User: The target is the RsbT co-antagonist protein RsbRD N-terminal domain-containing protein from Chlorobiaceae.

Target sequence: MTRAWEQIVKENRNVLLERWTSSVVAMLPGGMSHGSLVATAIAEELGVLLDAVADRSMQAAEPIMRITRILAVQDIPPSKSLSILFMLKGMIEALPVECDHPCRDRLEELTLQAFDSYMKHRETIYQIKYDEARRKMHMALRRAEA

Starting minibinder: MKEEIKKRIEELKEKVKEAYKDEDPDSEEVEKADKEVDEFLEKSKESGFSDDEILLFTLLIKVSAGLYPSN

The predicted pose of the binder on its target:
């Protein structure tokens, strides 16, 4: 069963994706262009995620994982990182089409999934940074012994 | 440039995955694989990639190879 708001998203995919991608890329540290490696990766994954928002038969977990990885690497705070789904909700609600079934529940569900994914990335990033600092100290001690 | 980096990341992922297969972090295979990753990251930094991009490359290699928990 396709909900009315899901059909609206499908019919307006390109406009929504263009707006959403522009807003999310604007969150990235200054100087990044739409053609950068990171911005291109975000644009691809937002397209996949938008399709999964409108079609529950598509998996949202992988694009969520990949997007939150980029946001966590960029040290964008969790409140800002998760706001990307609130941005989409607002963009869908701003479309000039009446809809009896709000998209809120779907986007809240995906926001909770994004929070879990973001926090796992942040934890892994700290582990990697700790391991790297330890390796650098070990190499410095070996040079001092020479 | 993007495709060259993606290829090298995939290459390093597979080398790290294979080196850690026997779960011996002190082995010569692990040491060699770790050094190849460090060299790639240092060369990428010298080529002008930001610290955040270097961290992303590290995640793409080491998490995908199974060294850290995945989502």
């Amino acid at each position: 069963m396709t909900r009315a708001w899901e059909q609206i998203v499908k019919e307006n995919r390109n406009v929504l994706l263009e707006r959403w991608t522009s807003s999310v890329v604007a969150m990235l540290p200054g100087g990044m262009s739409h053609g950068s490696l990171v911005a291109t990766a975000i644009a691809e994954e937002l397209g996949v995620l938008l399709d999964a928002v409108a079609d529950r038969s598509m998996q949202a977990a992988e694009p969520i994982m990949r997007i939150t990885r980029i946001l966590a690497v960029q040290d964008i705070p969790p409140s800002k990182s998760l706001s990307i789904l609130f941005m989409l909700k607002g963009m869908i609600e701003a479309l000039p089409v009446e809809c009896d079934h709000p998209c809120r529940d779907r986007l809240e569900e995906l926001t909770l999934q994004a929070f879990d994914s973001y926090m796992k990335h942040r934890e892994t990033i700290y582990q990697i940074k700790y391991d790297e600092a330890r390796r650098k100290m070990h190499m410095a001690l070996r040079r001092a012994e020479a | 440039m993007k495709e060259e980096i993606k290829k090298r990341i995939e290459e390093l992922k597979e080398k790290v995955k294979e080196a850690y297969k026997d779960e011996d972090p002190d082995s010569e295979e692990v040491e060699k694989a770790d050094k190849e990753v460090d060299e790639f990251l240092e060369k990428s930094k010298e080529s002008g990639f930001s610290d955040d991009e270097i961290l992303l490359f590290t995640l793409l290699i080491k998490v995908s190879a199974g060294l850290y928990p995945s989502n």

All structures and binding effects here are computed, and would take experiments to confirm.

What does L59V do in the binder?

Expert: Leu59, in helix 3, rests against the target's Arg69, Thr124, Ile125 and Ile128. The substitution is predicted to improve binding, so this candidate becomes the parent sequence. Valine keeps only Arg69 and Ile128, while binder Leu55 gains target Lys129 and binder Leu56 loses Arg69. A smaller nonpolar side chain may let the helix settle more comfortably.

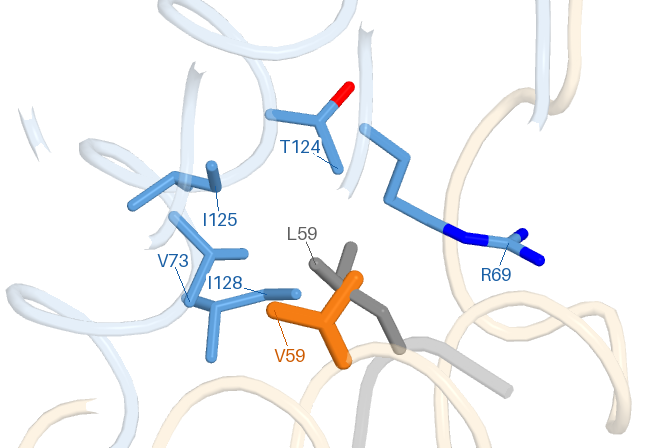
L59V beside target Arg69, Thr124, Ile125 and Ile128, with the old side chain gray, the new one orange and target residues blue. Only one of the repeated predictions is pictured each time, with dashes for its possible hydrogen bonds; the description keeps to bonds found in a majority of the models.

User: What about E42K with V59E?

Expert: Glu42, in helix 2, has no lasting target contact, while Val59 touches target Arg69 and Ile128. This candidate underperforms badly in silico and yields no reliable pose. Burying a charge beside Ile128 is a plausible cause, though E42K may contribute.

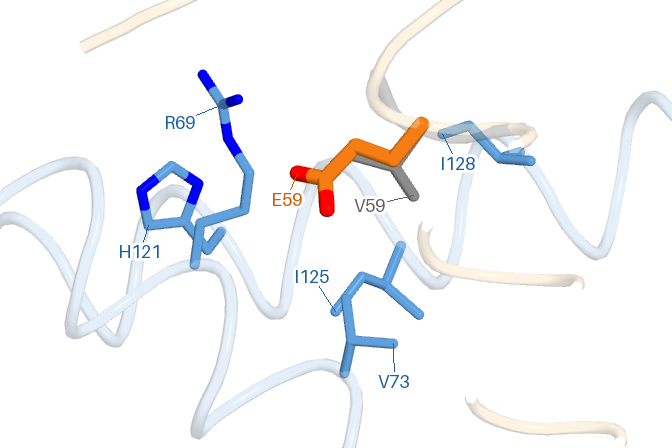
V59E with target Arg69, Val73, Ile125 and Ile128.

User: And Y20S?

Expert: Tyr20, in helix 1, has no steady partner on the target. The substitution is predicted to impair binding severely. Serine has no partner either, so the contacts offer no explanation; perhaps the ring supports the binder's own fold.

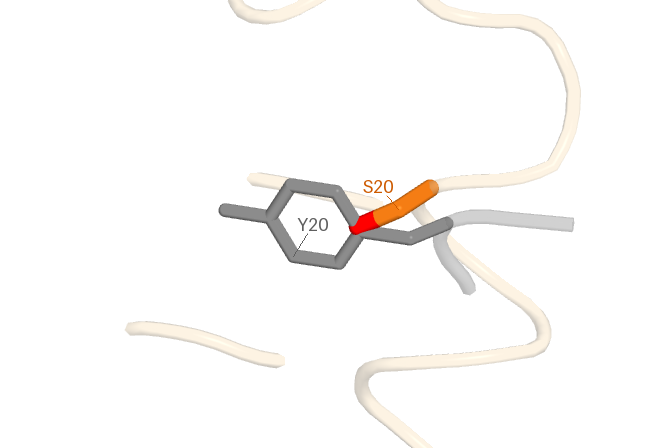
Y20S, with no target residue near enough to draw.

User: How do M1W and K62V fare?

Expert: Met1, at the N-terminus, makes no consistent contact; Lys62, in helix 3, forms a salt bridge with target Glu132 near the like-charged Arg135. The pair is predicted to destabilize the complex greatly, leaving the binder's placement uncertain. Losing the bridge could be responsible, but the two effects cannot be separated.

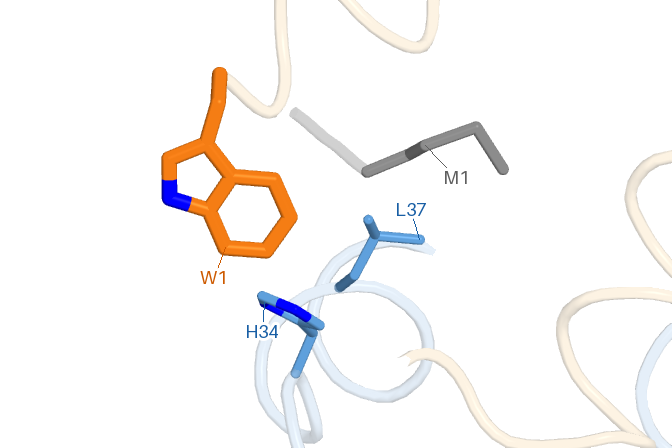
M1W laid onto the earlier design's pose, near target His34 and Leu37.

User: What happens with L55Y?

Expert: Leu55, in helix 3, nestles among target Val73, Ile125 and Lys129. Tyrosine is predicted to impair binding sharply. No dependable pose emerges, which suggests that a bulky ring with a polar tip fits this largely nonpolar spot poorly.

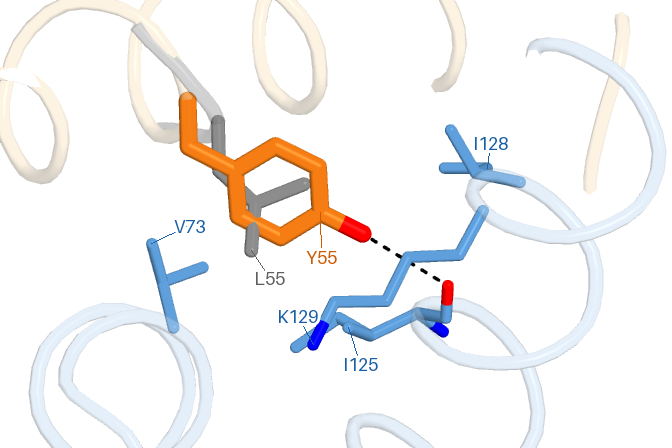
L55Y among target Val73, Ile125, Ile128 and Lys129.

User: And K15E together with L55Y?

Expert: Lys15, in helix 1, has no regular target partner, and Leu55 meets the same three target residues. The candidate greatly underperforms the parent sequence in silico, again without a trustworthy pose. L55Y does that alone, and the charge reversal brings no evident rescue.

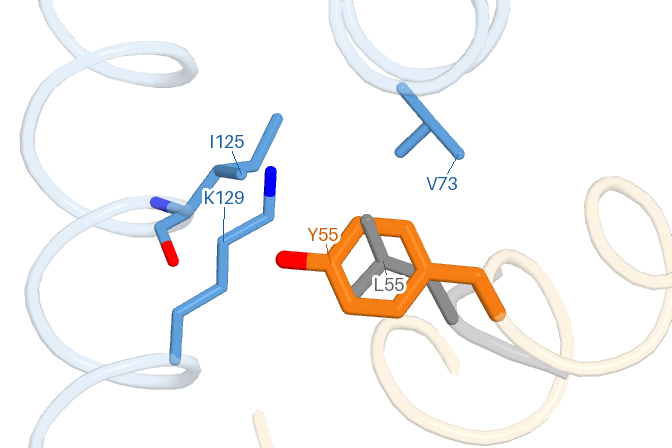
L55Y beside target Val73, Ile125 and Lys129.

User: What about M1Y with D34Y?

Expert: Met1 has no steady contact, while Asp34, in helix 2, lies against target Arg135. These substitutions are predicted to destabilize the complex strongly, and the binder cannot be placed reliably. Removing a negative charge beside arginine may matter, although neither change is isolated.

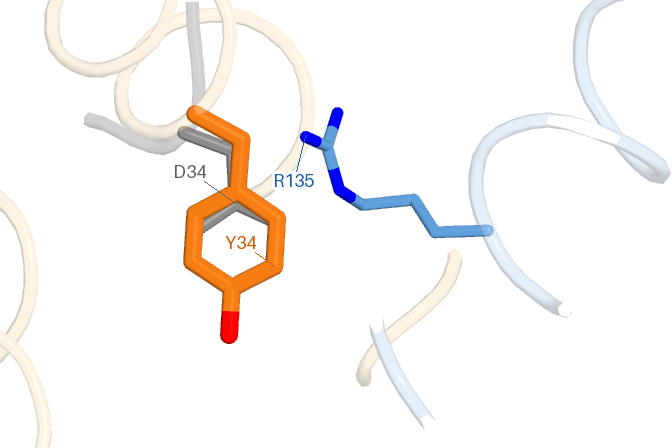
D34Y next to target Arg135.

User: How does L55Q do?

Expert: Leu55 contacts target Val73, Ile125 and Lys129. Glutamine here is predicted to impair binding heavily, and it retains only Val73. Taken with tyrosine, this suggests that the site needs both leucine's size and its nonpolar character.

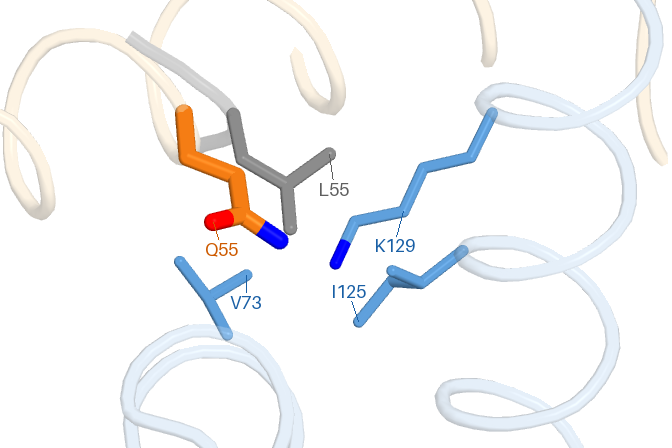
L55Q with target Val73, Ile125 and Lys129.

User: And L56M plus V63L?

Expert: Both sit in helix 3, where Leu56 touches target Val73 and Val63 grazes target Thr124 and Ile128. In silico, the candidate underperforms by a wide margin. Met56 adds target Ile70 and Leu63 presses on Ile128, but binder Leu60, Tyr68 and Asn71 lose packing against target Arg69, Asp131 and Met65, respectively. The longer side chains may nudge the rest of the interface out of position.

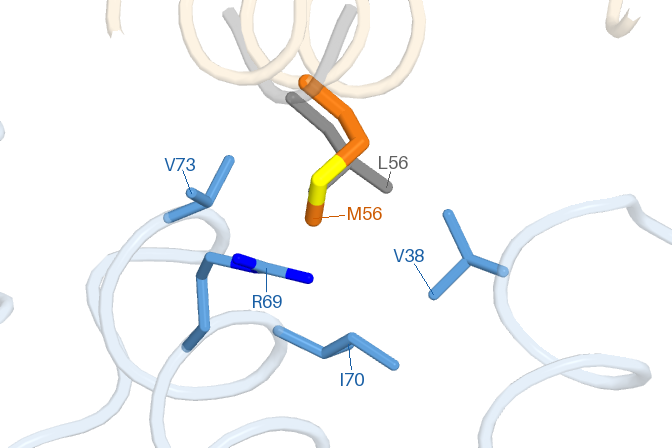
L56M near target Val38, Arg69, Ile70 and Val73.

User: What does Y68T do?

Expert: Tyr68, in the C-terminal loop, lies across target Thr124, Gln127, Ile128 and Asp131, and hydrogen-bonds to Asp131. Threonine is predicted to destabilize the complex severely, with no credible pose. It is probably too short to cover that surface and reach the aspartate.

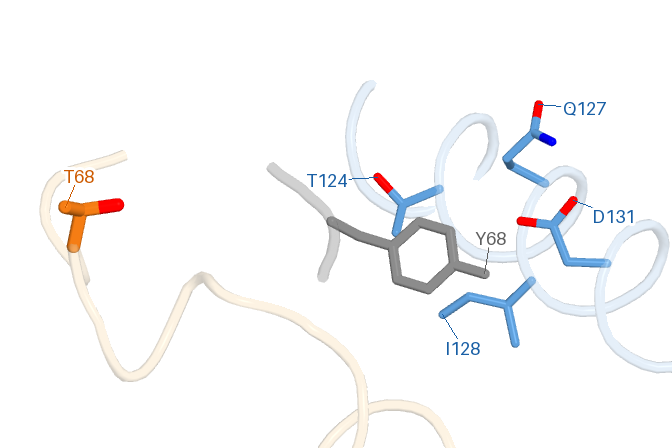
Y68T laid onto the earlier design's pose, with target Thr124, Gln127, Ile128 and Asp131.

User: How about L60M with K62R?

Expert: In helix 3, Leu60 leans on target Arg69, and Lys62 pairs with target Glu132 near Arg135. The candidate underperforms in silico. Arg62 keeps both the bridge and the like-charged neighbor, while Met60 only brushes Arg69. Binder Glu53 and Leu56 gain target Val38 and Arg69, but binder Leu55 and Asn71 lose target Ile125 and Met65. The lost packing may outweigh the gains, and either substitution could be responsible.

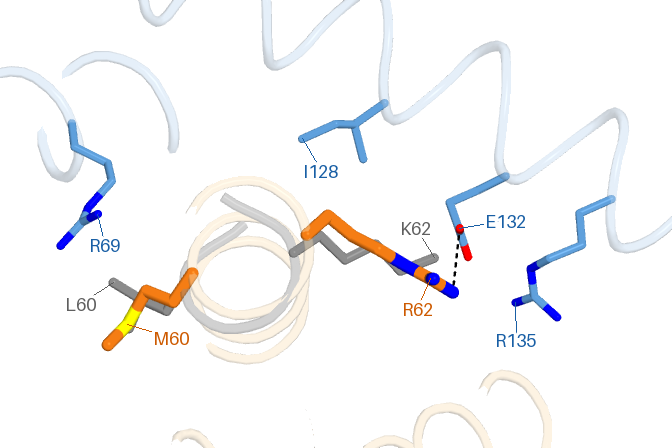
K62R and L60M with target Arg69, Ile128, Glu132 and Arg135.

User: And D34E with Y68A?

Expert: Asp34 touches target Arg135, and Tyr68 covers the target patch from Thr124 to Asp131. The combination is predicted to impair binding greatly and gives no reliable pose. Loss of the ring is the likelier cause, given Y68T, though D34E may add to it.

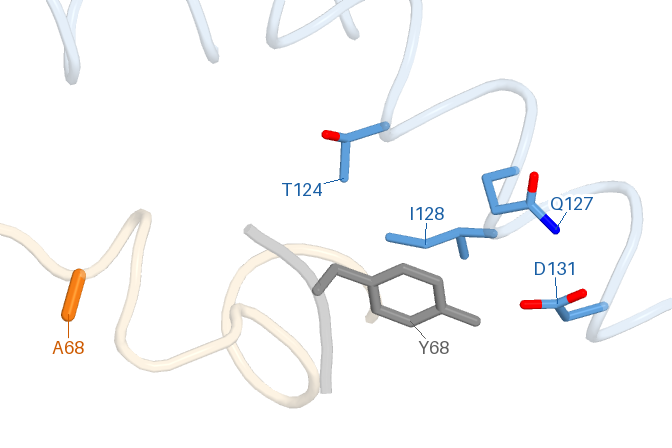
Y68A laid onto the earlier design's pose, facing target Thr124, Gln127, Ile128 and Asp131.

User: What about D34E with G48Q?

Expert: Asp34 lies against target Arg135, while Gly48, in the loop before helix 3, has no lasting contact. This candidate underperforms severely in silico. Glu34 forms a salt bridge with Arg135 but approaches the target's negative Glu132, and Gln48 finds no partner. Charge repulsion or a turn that needs glycine could explain the result.

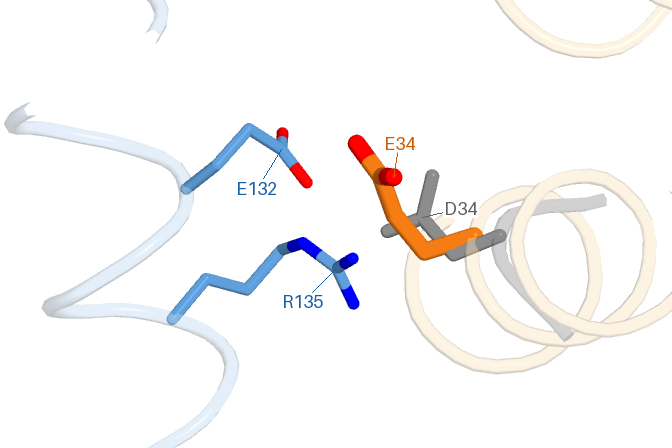
D34E with target Glu132 and Arg135.

User: How does N71P fare?

Expert: Asn71, the binder's C-terminal residue, touches target Met65, Ser117 and Lys120 and hydrogen-bonds to Ser117 and His121. Predicted binding is essentially unchanged, and the parent sequence stays. Proline rests against Met65, Lys120 and His121 without those hydrogen bonds, so they probably contribute little.

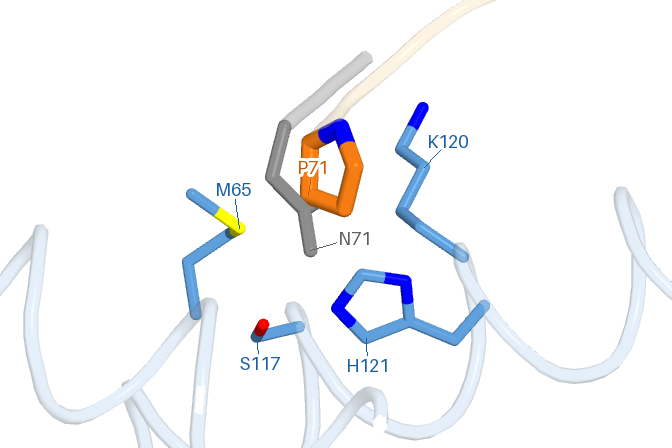
N71P near target Met65, Ser117, Lys120 and His121.

User: And Y68H?

Expert: Tyr68 spans target Thr124, Gln127 and Ile128 and hydrogen-bonds to Asp131. Histidine is predicted to destabilize the complex greatly, leaving the pose unresolved. A smaller, more polar ring apparently cannot supply tyrosine's combination of broad packing and a far-reaching hydroxyl.

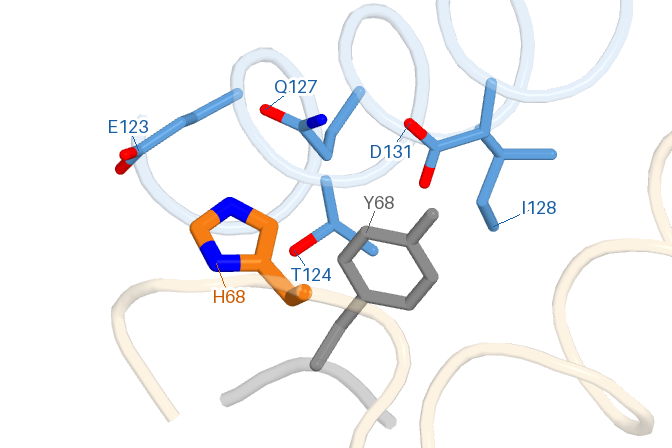
Y68H beside target Thr124, Gln127, Ile128 and Asp131.

User: What do D52N and T58L do together?

Expert: In helix 3, Asp52 contacts target Gln74 and Thr58 just skims target Ile128. The candidate outperforms the parent sequence in silico, and both substitutions carry forward. Asn52 keeps Gln74, while Leu58 lies against target Ile128 and Glu132. Binder Asp34 gains a salt bridge to target Arg135, and binder Glu53 and Val59 pick up target Val38 and Val73. Meanwhile, binder Leu55 loses target Ile125, and binder Asn71 loses target Met65 and its hydrogen bond to Ser117. Fuller nonpolar coverage of Ile128 may help, but neither substitution can take sole credit.

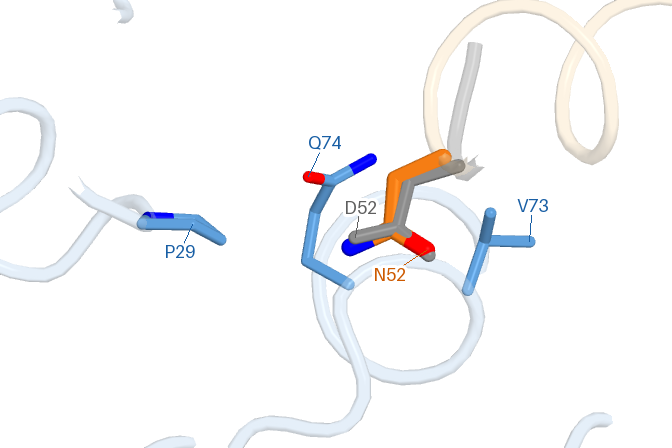
D52N with target Pro29, Val73 and Gln74.

User: What about S64G?

Expert: Ser64, in helix 3, has no consistent target contact. The substitution is predicted to stabilize the complex and is kept. Glycine makes no steady contact either, so the contacts leave the gain unexplained.

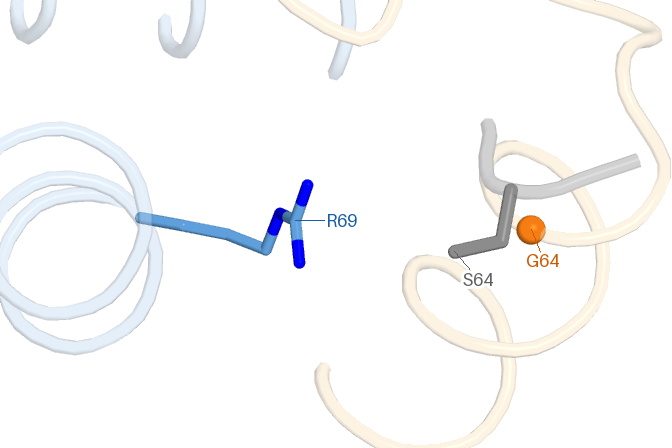
S64G near target Arg69.

User: Which design comes out best, and what does this target want from a binder?

Expert: The best design carries D52N, T58L, L59V and S64G. It far outperforms the starting minibinder in silico, and its interface is predicted with confidence.

Final sequence: MKEEIKKRIEELKEKVKEAYKDEDPDSEEVEKADKEVDEFLEKSKESGFSDNEILLFLVLIKVGAGLYPSN

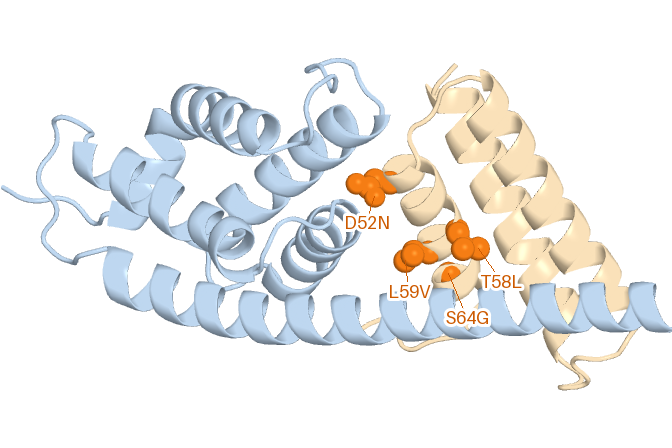
The final complex, with the target pale blue, the binder pale orange and side chains that differ from the start as orange spheres.

The predictions favor a closely fitted nonpolar face on binder helix 3, set against target Arg69, Val73, Ile128 and Lys129. That means leucine at binder position 55 and a compact valine at 59. Leucines at 56, 58 and 60 complete the face, though the evidence for them comes only from paired substitutions. In the following loop, position 68 favors tyrosine, which covers target Thr124, Gln127 and Ile128 and hydrogen-bonds to Asp131.

Around this core, the modelled complex matches charges: binder Lys62 with target Glu132, and binder Asp38, Glu31 and Lys6 with target Arg135, Arg142 and Glu44, respectively. No candidate probes those last three pairs. Binder position 71 appears to matter little, and glycine is preferred to serine at 64.

The predictions argue against bulky or polar residues at binder position 55, smaller replacements for Tyr68, and serine in place of Tyr20, even though that residue has no steady target contact. Less certainly, because the substitutions come in pairs, they also disfavor a negative charge at 59, losing the positive charge at 62, replacing Asp34, and longer side chains at 56 and 63.